# Nanobody contacts with a bacterial zinc ribbon protein

The target was a bacterial protein annotated as containing a putative zinc ribbon domain. Its binding site combined a largely hydrophobic helical surface with a loop near the N-terminus.

Target sequence, possibly one domain of the protein: MTTYKSCQSCGMPLAKDELGGGTEKDGSKSTKYCSHCYMNGEFTLPHITVDEMKERVKEKIVEFGMPKFIARMFTRNIPKLERWHSRK

Starting nanobody (VHH): DVQLVESGGGLVQAGGSLRLSCAASGFTSSDLLLYWGRQAPGKGREWVSGISVSTGSTYYADSVKGRFTISRDNAKNTLYLQMNNLKPEDTALYYCARGGFGMGALGYWGQGTQVTVSS

Numbering runs sequentially along each chain and follows no antibody scheme. Every structure and outcome here was computed, and none was measured.

In the starting model, the nanobody's CDR3 lay between the target's Cys10–Pro13 loop and helical residues such as Ile61 and Phe74. CDR1, CDR2 and the framework met the target's stretch from Phe64 to Phe74.

## CDR3 and the target's N-terminal loop

The first design carried G104H in CDR3, and predicted binding was greatly reduced. Gly104 had formed a backbone-to-backbone hydrogen bond with target Gly11. With histidine, the nanobody could not be placed reliably, perhaps because such a close approach left little room for a ring. The starting design remained the current lead.

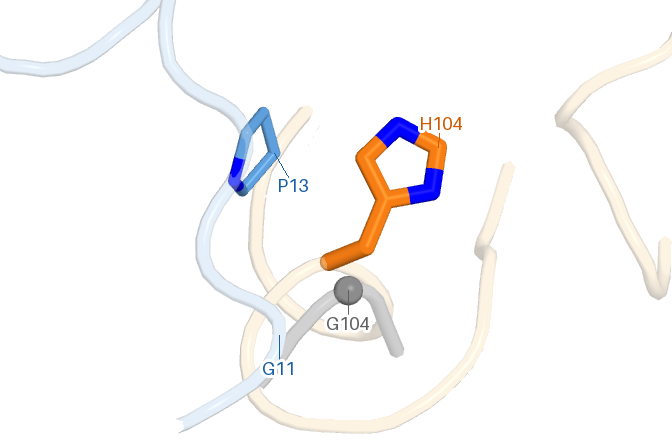
G104H beside target Gly11 and Pro13, with the old residue in gray, the new one in orange and the target in blue. Only one of the repeated predictions is pictured each time, with dashes for its possible hydrogen bonds; a bond that most other predictions lack is treated as absent in the text.

With G100H, also in CDR3, predicted binding was improved, and this design became the current lead. Both glycine and histidine only grazed target Phe74, so any benefit was probably indirect. Elsewhere, binder Trp47 gained a backbone hydrogen bond with target Phe64, while binder Tyr35 and Leu33 picked up target Phe64 and Met66, respectively. Some packing on target Ile70, Met73 and Phe74 was lost.

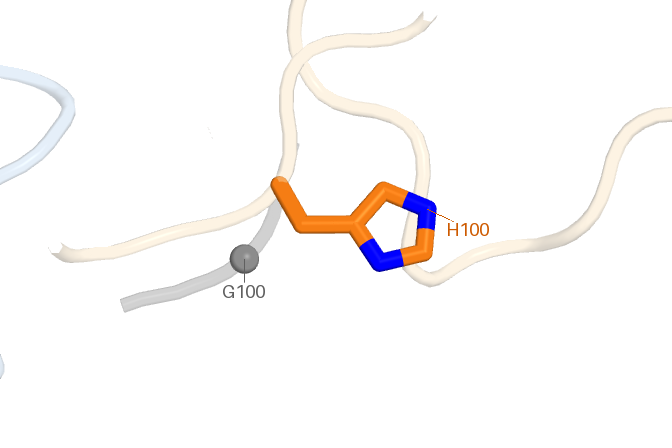
G100H, with no target residue near enough to be drawn.

Adding G104N made predicted affinity fall sharply. The glycine's backbone bond to target Gly11 gave way to a complex too uncertain to interpret. Asparagine is smaller than histidine, which suggested that even a modest side chain was hard to accommodate.

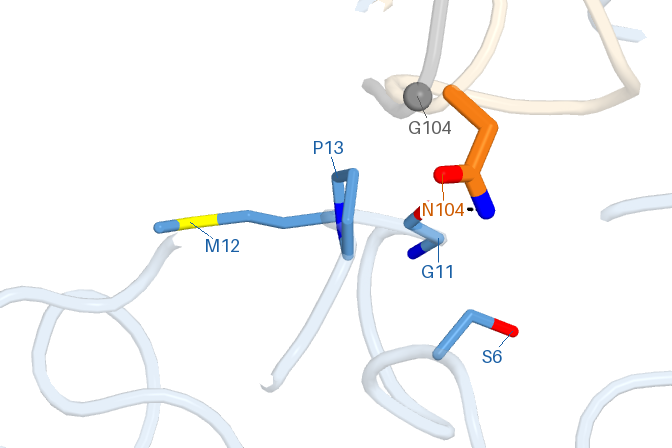
G104N with target Ser6, Gly11, Met12 and Pro13.

G107Y, later in CDR3, gave a better predicted binder and was carried forward. Gly107 had only skimmed target Pro13 and Lys16, whereas tyrosine packed against both and against target Met12. An aromatic ring can rest on proline and on the hydrocarbon part of lysine, so it plausibly covered surface that had gone unused.

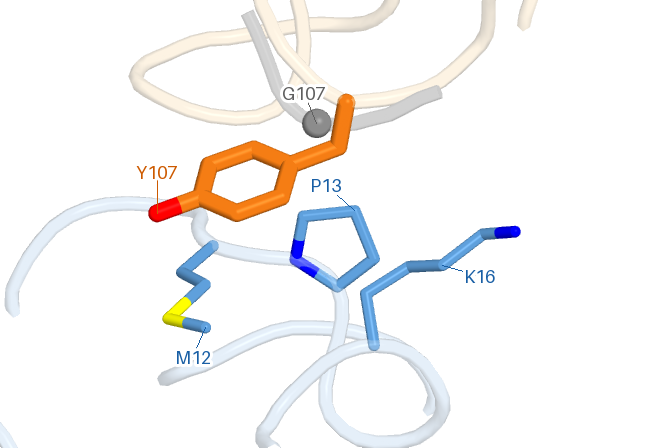
G107Y with target Met12, Pro13 and Lys16.

## CDR1, CDR3 and the helical surface

Y35F, in CDR1, reduced predicted binding relative to the current lead. Tyr35 had contacted target Phe64 and Met66, but phenylalanine kept only Met66. Binder Trp47 also lost target Gly65, and binder Tyr59 traded target Ile70 for Met73. The hydroxyl may have helped position the ring, although no hydrogen bond to the target was seen.

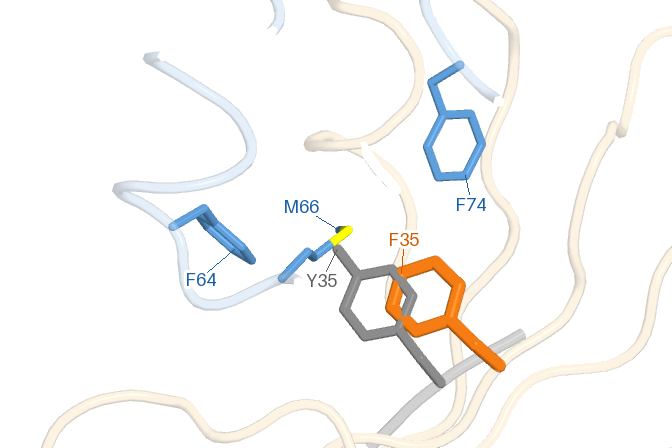
Y35F with target Phe64, Met66 and Phe74.

The A105V design, altered in CDR3, was a much poorer predicted binder. Valine touched the same target residues as alanine, Ile61 and Phe74, but binder Tyr35, Trp47 and Tyr59 lost their respective contacts with target Phe64, Gly65 and Ile70. The branched side chain may have wedged the surfaces apart.

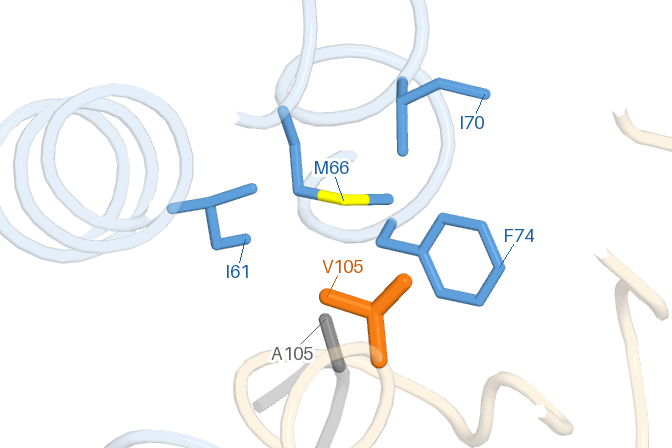
A105V among target Ile61, Met66, Ile70 and Phe74.

Predicted affinity fell steeply with G104F. The ring reached target Lys5, Ser6 and Pro13, and the backbone bond with target Gly11 passed from position 104 to binder Met103. The contacts lost with A105V disappeared here too, suggesting that making room for the ring disturbed the wider fit.

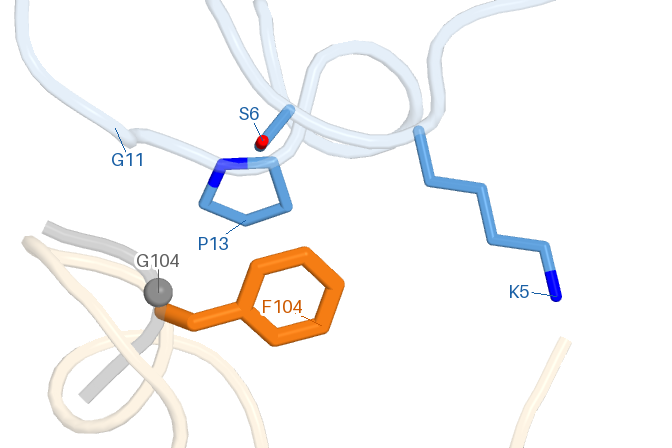
G104F with target Lys5, Ser6, Gly11 and Pro13.

A105M greatly reduced predicted binding. Methionine retained alanine's contacts with target Ile61 and Phe74 and extended to Met66 and Ile70, yet binder Tyr35, Trp47 and Tyr59 suffered the same losses again. Since both a flexible and a branched side chain had fared badly, size seemed the likely problem.

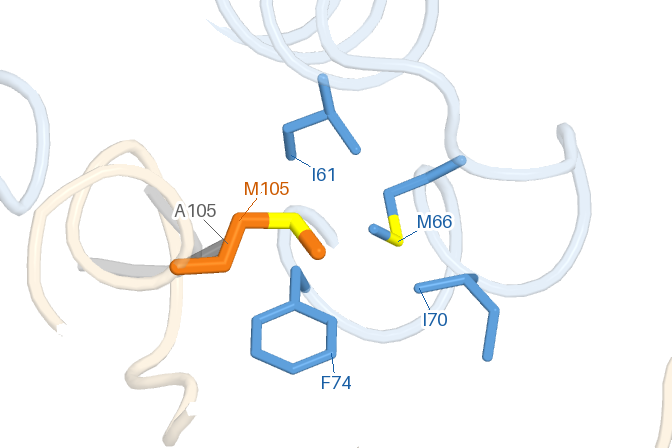
A105M among target Ile61, Met66, Ile70 and Phe74.

After L33Y in CDR1, predicted binding was essentially unchanged. Leucine had rested against target Ile70 and Phe74 in the current lead, and tyrosine added target Met66 and Met73. The position apparently had room for a ring, but the broader contact brought no clear advantage, and leucine stayed.

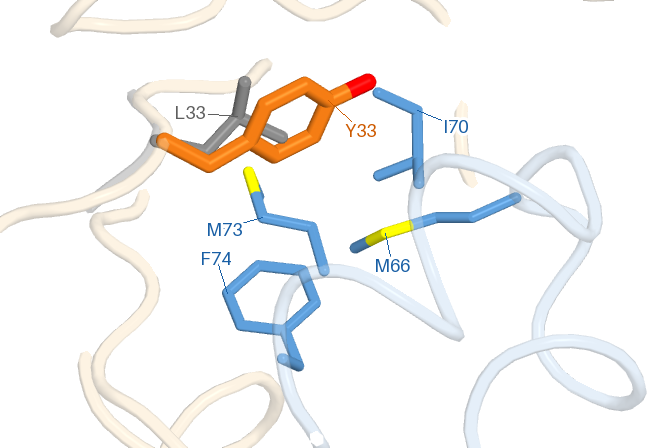
L33Y with target Met66, Ile70, Met73 and Phe74.

G102N, in CDR3, produced a far poorer predicted binder. Asparagine preserved glycine's backbone hydrogen bond with target Phe74 and added packing on target Gly11 and Ile78. However, binder Tyr35, Trp47 and Tyr59 again let go of target Phe64, Gly65 and Ile70. A side chain between the target's loop and helix may have shifted how the nanobody sat.

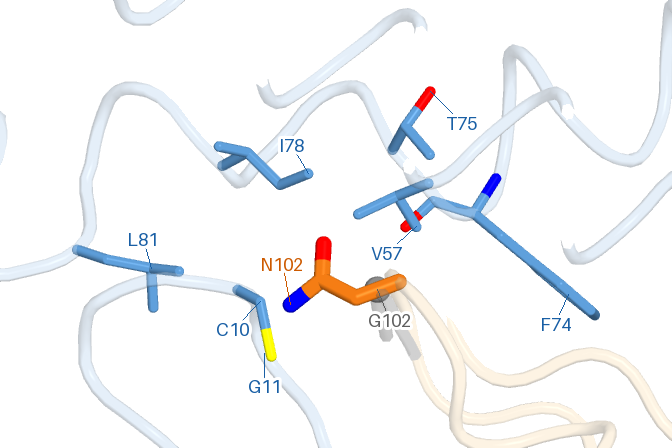
G102N with nearby target residues, including Cys10, Gly11, Phe74 and Ile78.

With G102Y, predicted binding was also greatly reduced. Where glycine had bonded to the backbone of target Phe74, tyrosine yielded no dependable model of the complex. Crowding was a reasonable inference, though there were no contacts to confirm it.

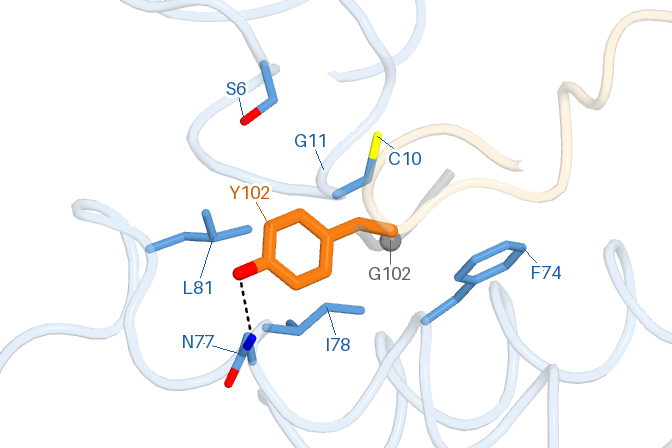
G102Y with surrounding target residues, including Gly11, Phe74, Asn77 and Ile78.

Back in CDR1, Y35V caused a large fall in predicted affinity. Valine lost tyrosine's contact with target Phe64 and scarcely reached Met66, while binder Trp47 lost target Gly65 and Met66. Taken with the milder decline for phenylalanine, this suggested that position 35 needed the reach of an aromatic ring.

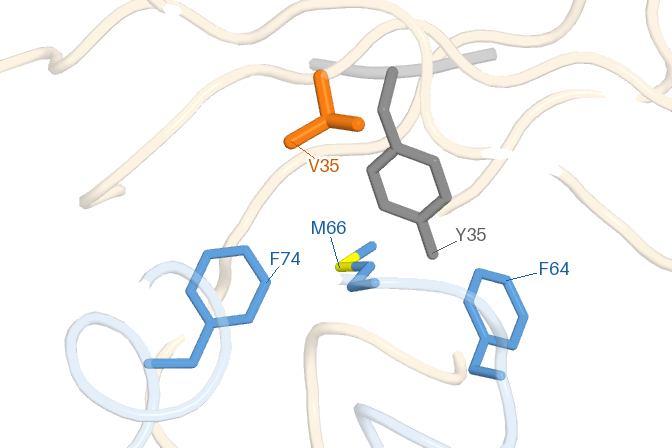
Y35V with target Phe64, Met66 and Phe74.

## The centre and flanks of CDR3

F101E improved predicted binding, joining G100H and G107Y in the current lead. Phe101 had packed against target Asn77, Ile78 and Leu81, whereas glutamate made only glancing contact with target Gly11, Phe74 and Asn77. The contacts did not explain the gain. A polar residue may have suited a partly exposed position, but no salt bridge appeared.

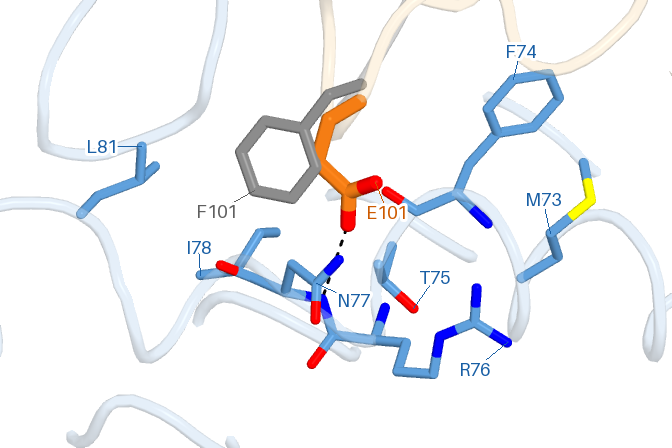
F101E with nearby target residues, including Phe74, Asn77, Ile78 and Leu81.

G104H was tried again on this background, and predicted affinity fell far below that of the current lead. Histidine hydrogen-bonded to target Ser6 and lay against Pro13, but glycine's backbone bond to target Gly11 was gone. Binder Leu33 lost target Met66, and target Phe64 lost both its packing with binder Tyr35 and its backbone bond with binder Trp47.

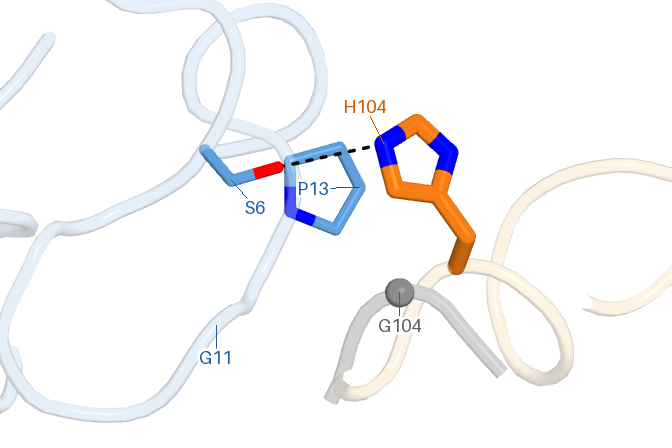
G104H with target Ser6, Gly11 and Pro13.

The G104D design was a much poorer predicted binder. Aspartate kept the backbone bond to target Gly11 and touched Pro13, and binder Glu101 gained a hydrogen bond to target Ser6. Even so, binder Leu33, Tyr35 and Trp47 lost the same interactions as in the preceding design. Keeping the Gly11 bond was therefore not enough, and glycine's small size or backbone freedom probably mattered too.

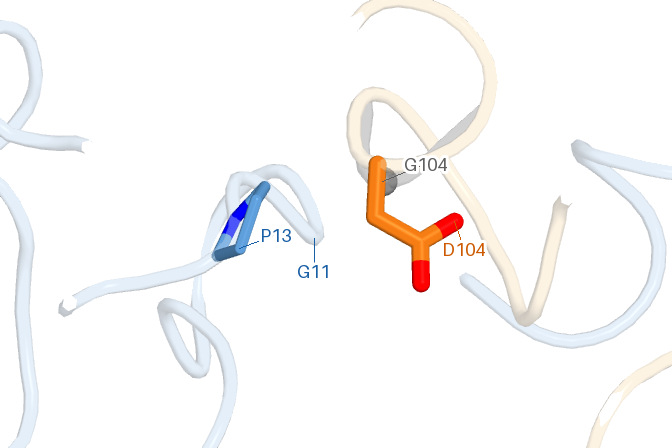
G104D with target Gly11 and Pro13.

The reversion Y107G reduced predicted binding. Tyrosine's packing on target Met12, Pro13 and Lys16 dwindled to faint contact with the latter two, and binder Tyr108 lost target Lys16. This supported the earlier reading that the ring covered useful surface, and Tyr107 was retained.

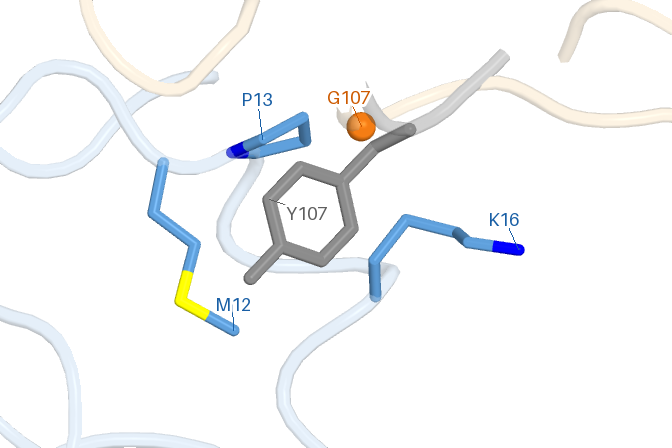
Y107G with target Met12, Pro13 and Lys16.

E101Q left predicted binding about unchanged. Glutamine packed against target Asn77 and hydrogen-bonded to its backbone, where glutamate had hardly made contact. The similar outcome with a neutral side chain argued against negative charge as the source of the F101E gain. The current lead kept Glu101.

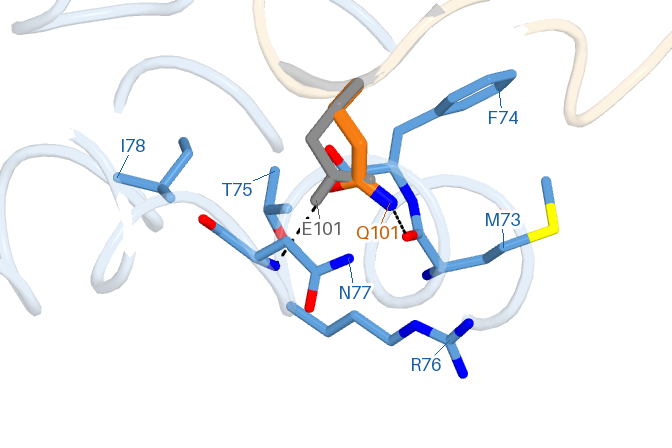
E101Q alongside the target stretch from Met73 to Ile78.

With G99L, predicted affinity fell sharply. Gly99 had only brushed target Phe74, and the leucine design could not be positioned with confidence. Glycine may have been needed for the shape of CDR3, but the contacts left the cause open.

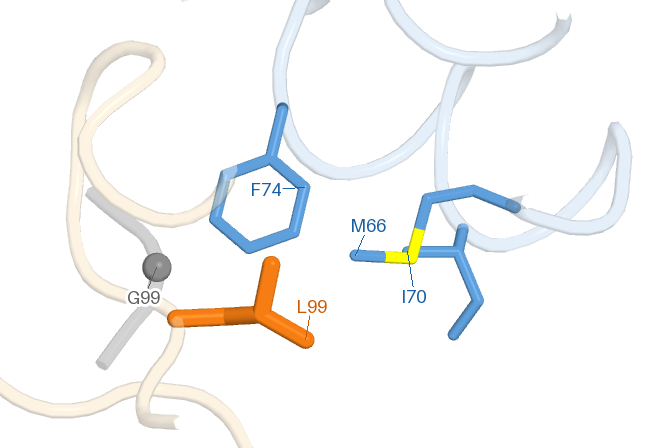
G99L with target Met66, Ile70 and Phe74.

Repeating G102N, now beside Glu101, greatly reduced predicted binding. Asparagine kept the backbone bond to target Phe74, packed on target Gly11 and Ile78, and hydrogen-bonded to the Ile78 backbone. Meanwhile, binder Leu33 lost target Met66, binder Tyr35 lost target Phe64, and binder Trp47 lost its backbone bond. Local gains again appeared to come at the expense of the neighbouring patch.

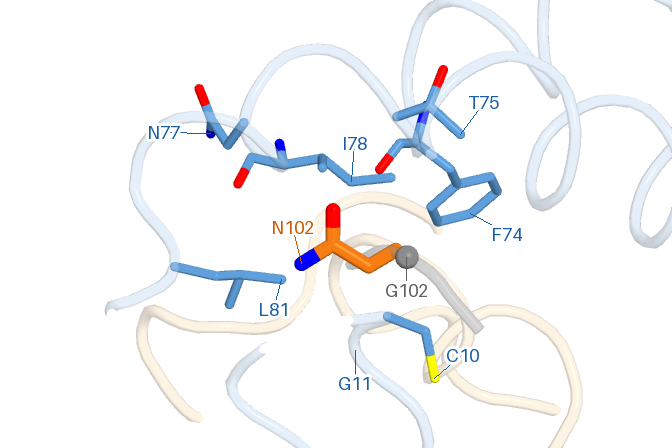
G102N with nearby target residues, including Gly11, Phe74, Asn77 and Ile78.

## The whole interface

The best design combined G100H, F101E and G107Y. It was a far better predicted binder than the starting nanobody, and its interface was modelled with confidence.

Final sequence: DVQLVESGGGLVQAGGSLRLSCAASGFTSSDLLLYWGRQAPGKGREWVSGISVSTGSTYYADSVKGRFTISRDNAKNTLYLQMNNLKPEDTALYYCARGHEGMGALYYWGQGTQVTVSS

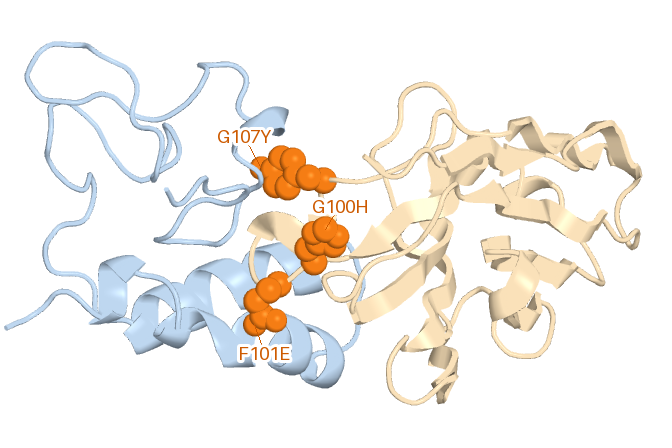
The final complex, with the target in pale blue, the nanobody in pale orange and the side chains from G100H, F101E and G107Y as orange spheres.

For this target, the predictions favored a CDR3 that approached closely through its backbone. Binder Gly102, Met103 and Gly104 hydrogen-bonded to target Phe74, Cys10 and Gly11, respectively, while the small Ala105 sat against target Ile61 and Phe74. Binder Met103 and Leu106 supplied hydrophobic packing, as did Leu32, Trp47, Tyr59 and Tyr108, though none of these was varied.

Around that core, the models preferred tyrosine at binder position 35, against target Phe64 and Met66, and at 107, against target Met12, Pro13 and Lys16. Histidine did better than glycine at binder position 100, polar glutamate or glutamine suited 101, and either leucine or tyrosine served at 33.

The predictions argued against replacing binder Gly99, Gly102 or Gly104, enlarging Ala105, or trimming Tyr35 or Tyr107. Extra contacts in the centre of CDR3 repeatedly came with losses around target Phe64, so the favored binder kept those tight positions small and carried its added aromatic bulk on the flank.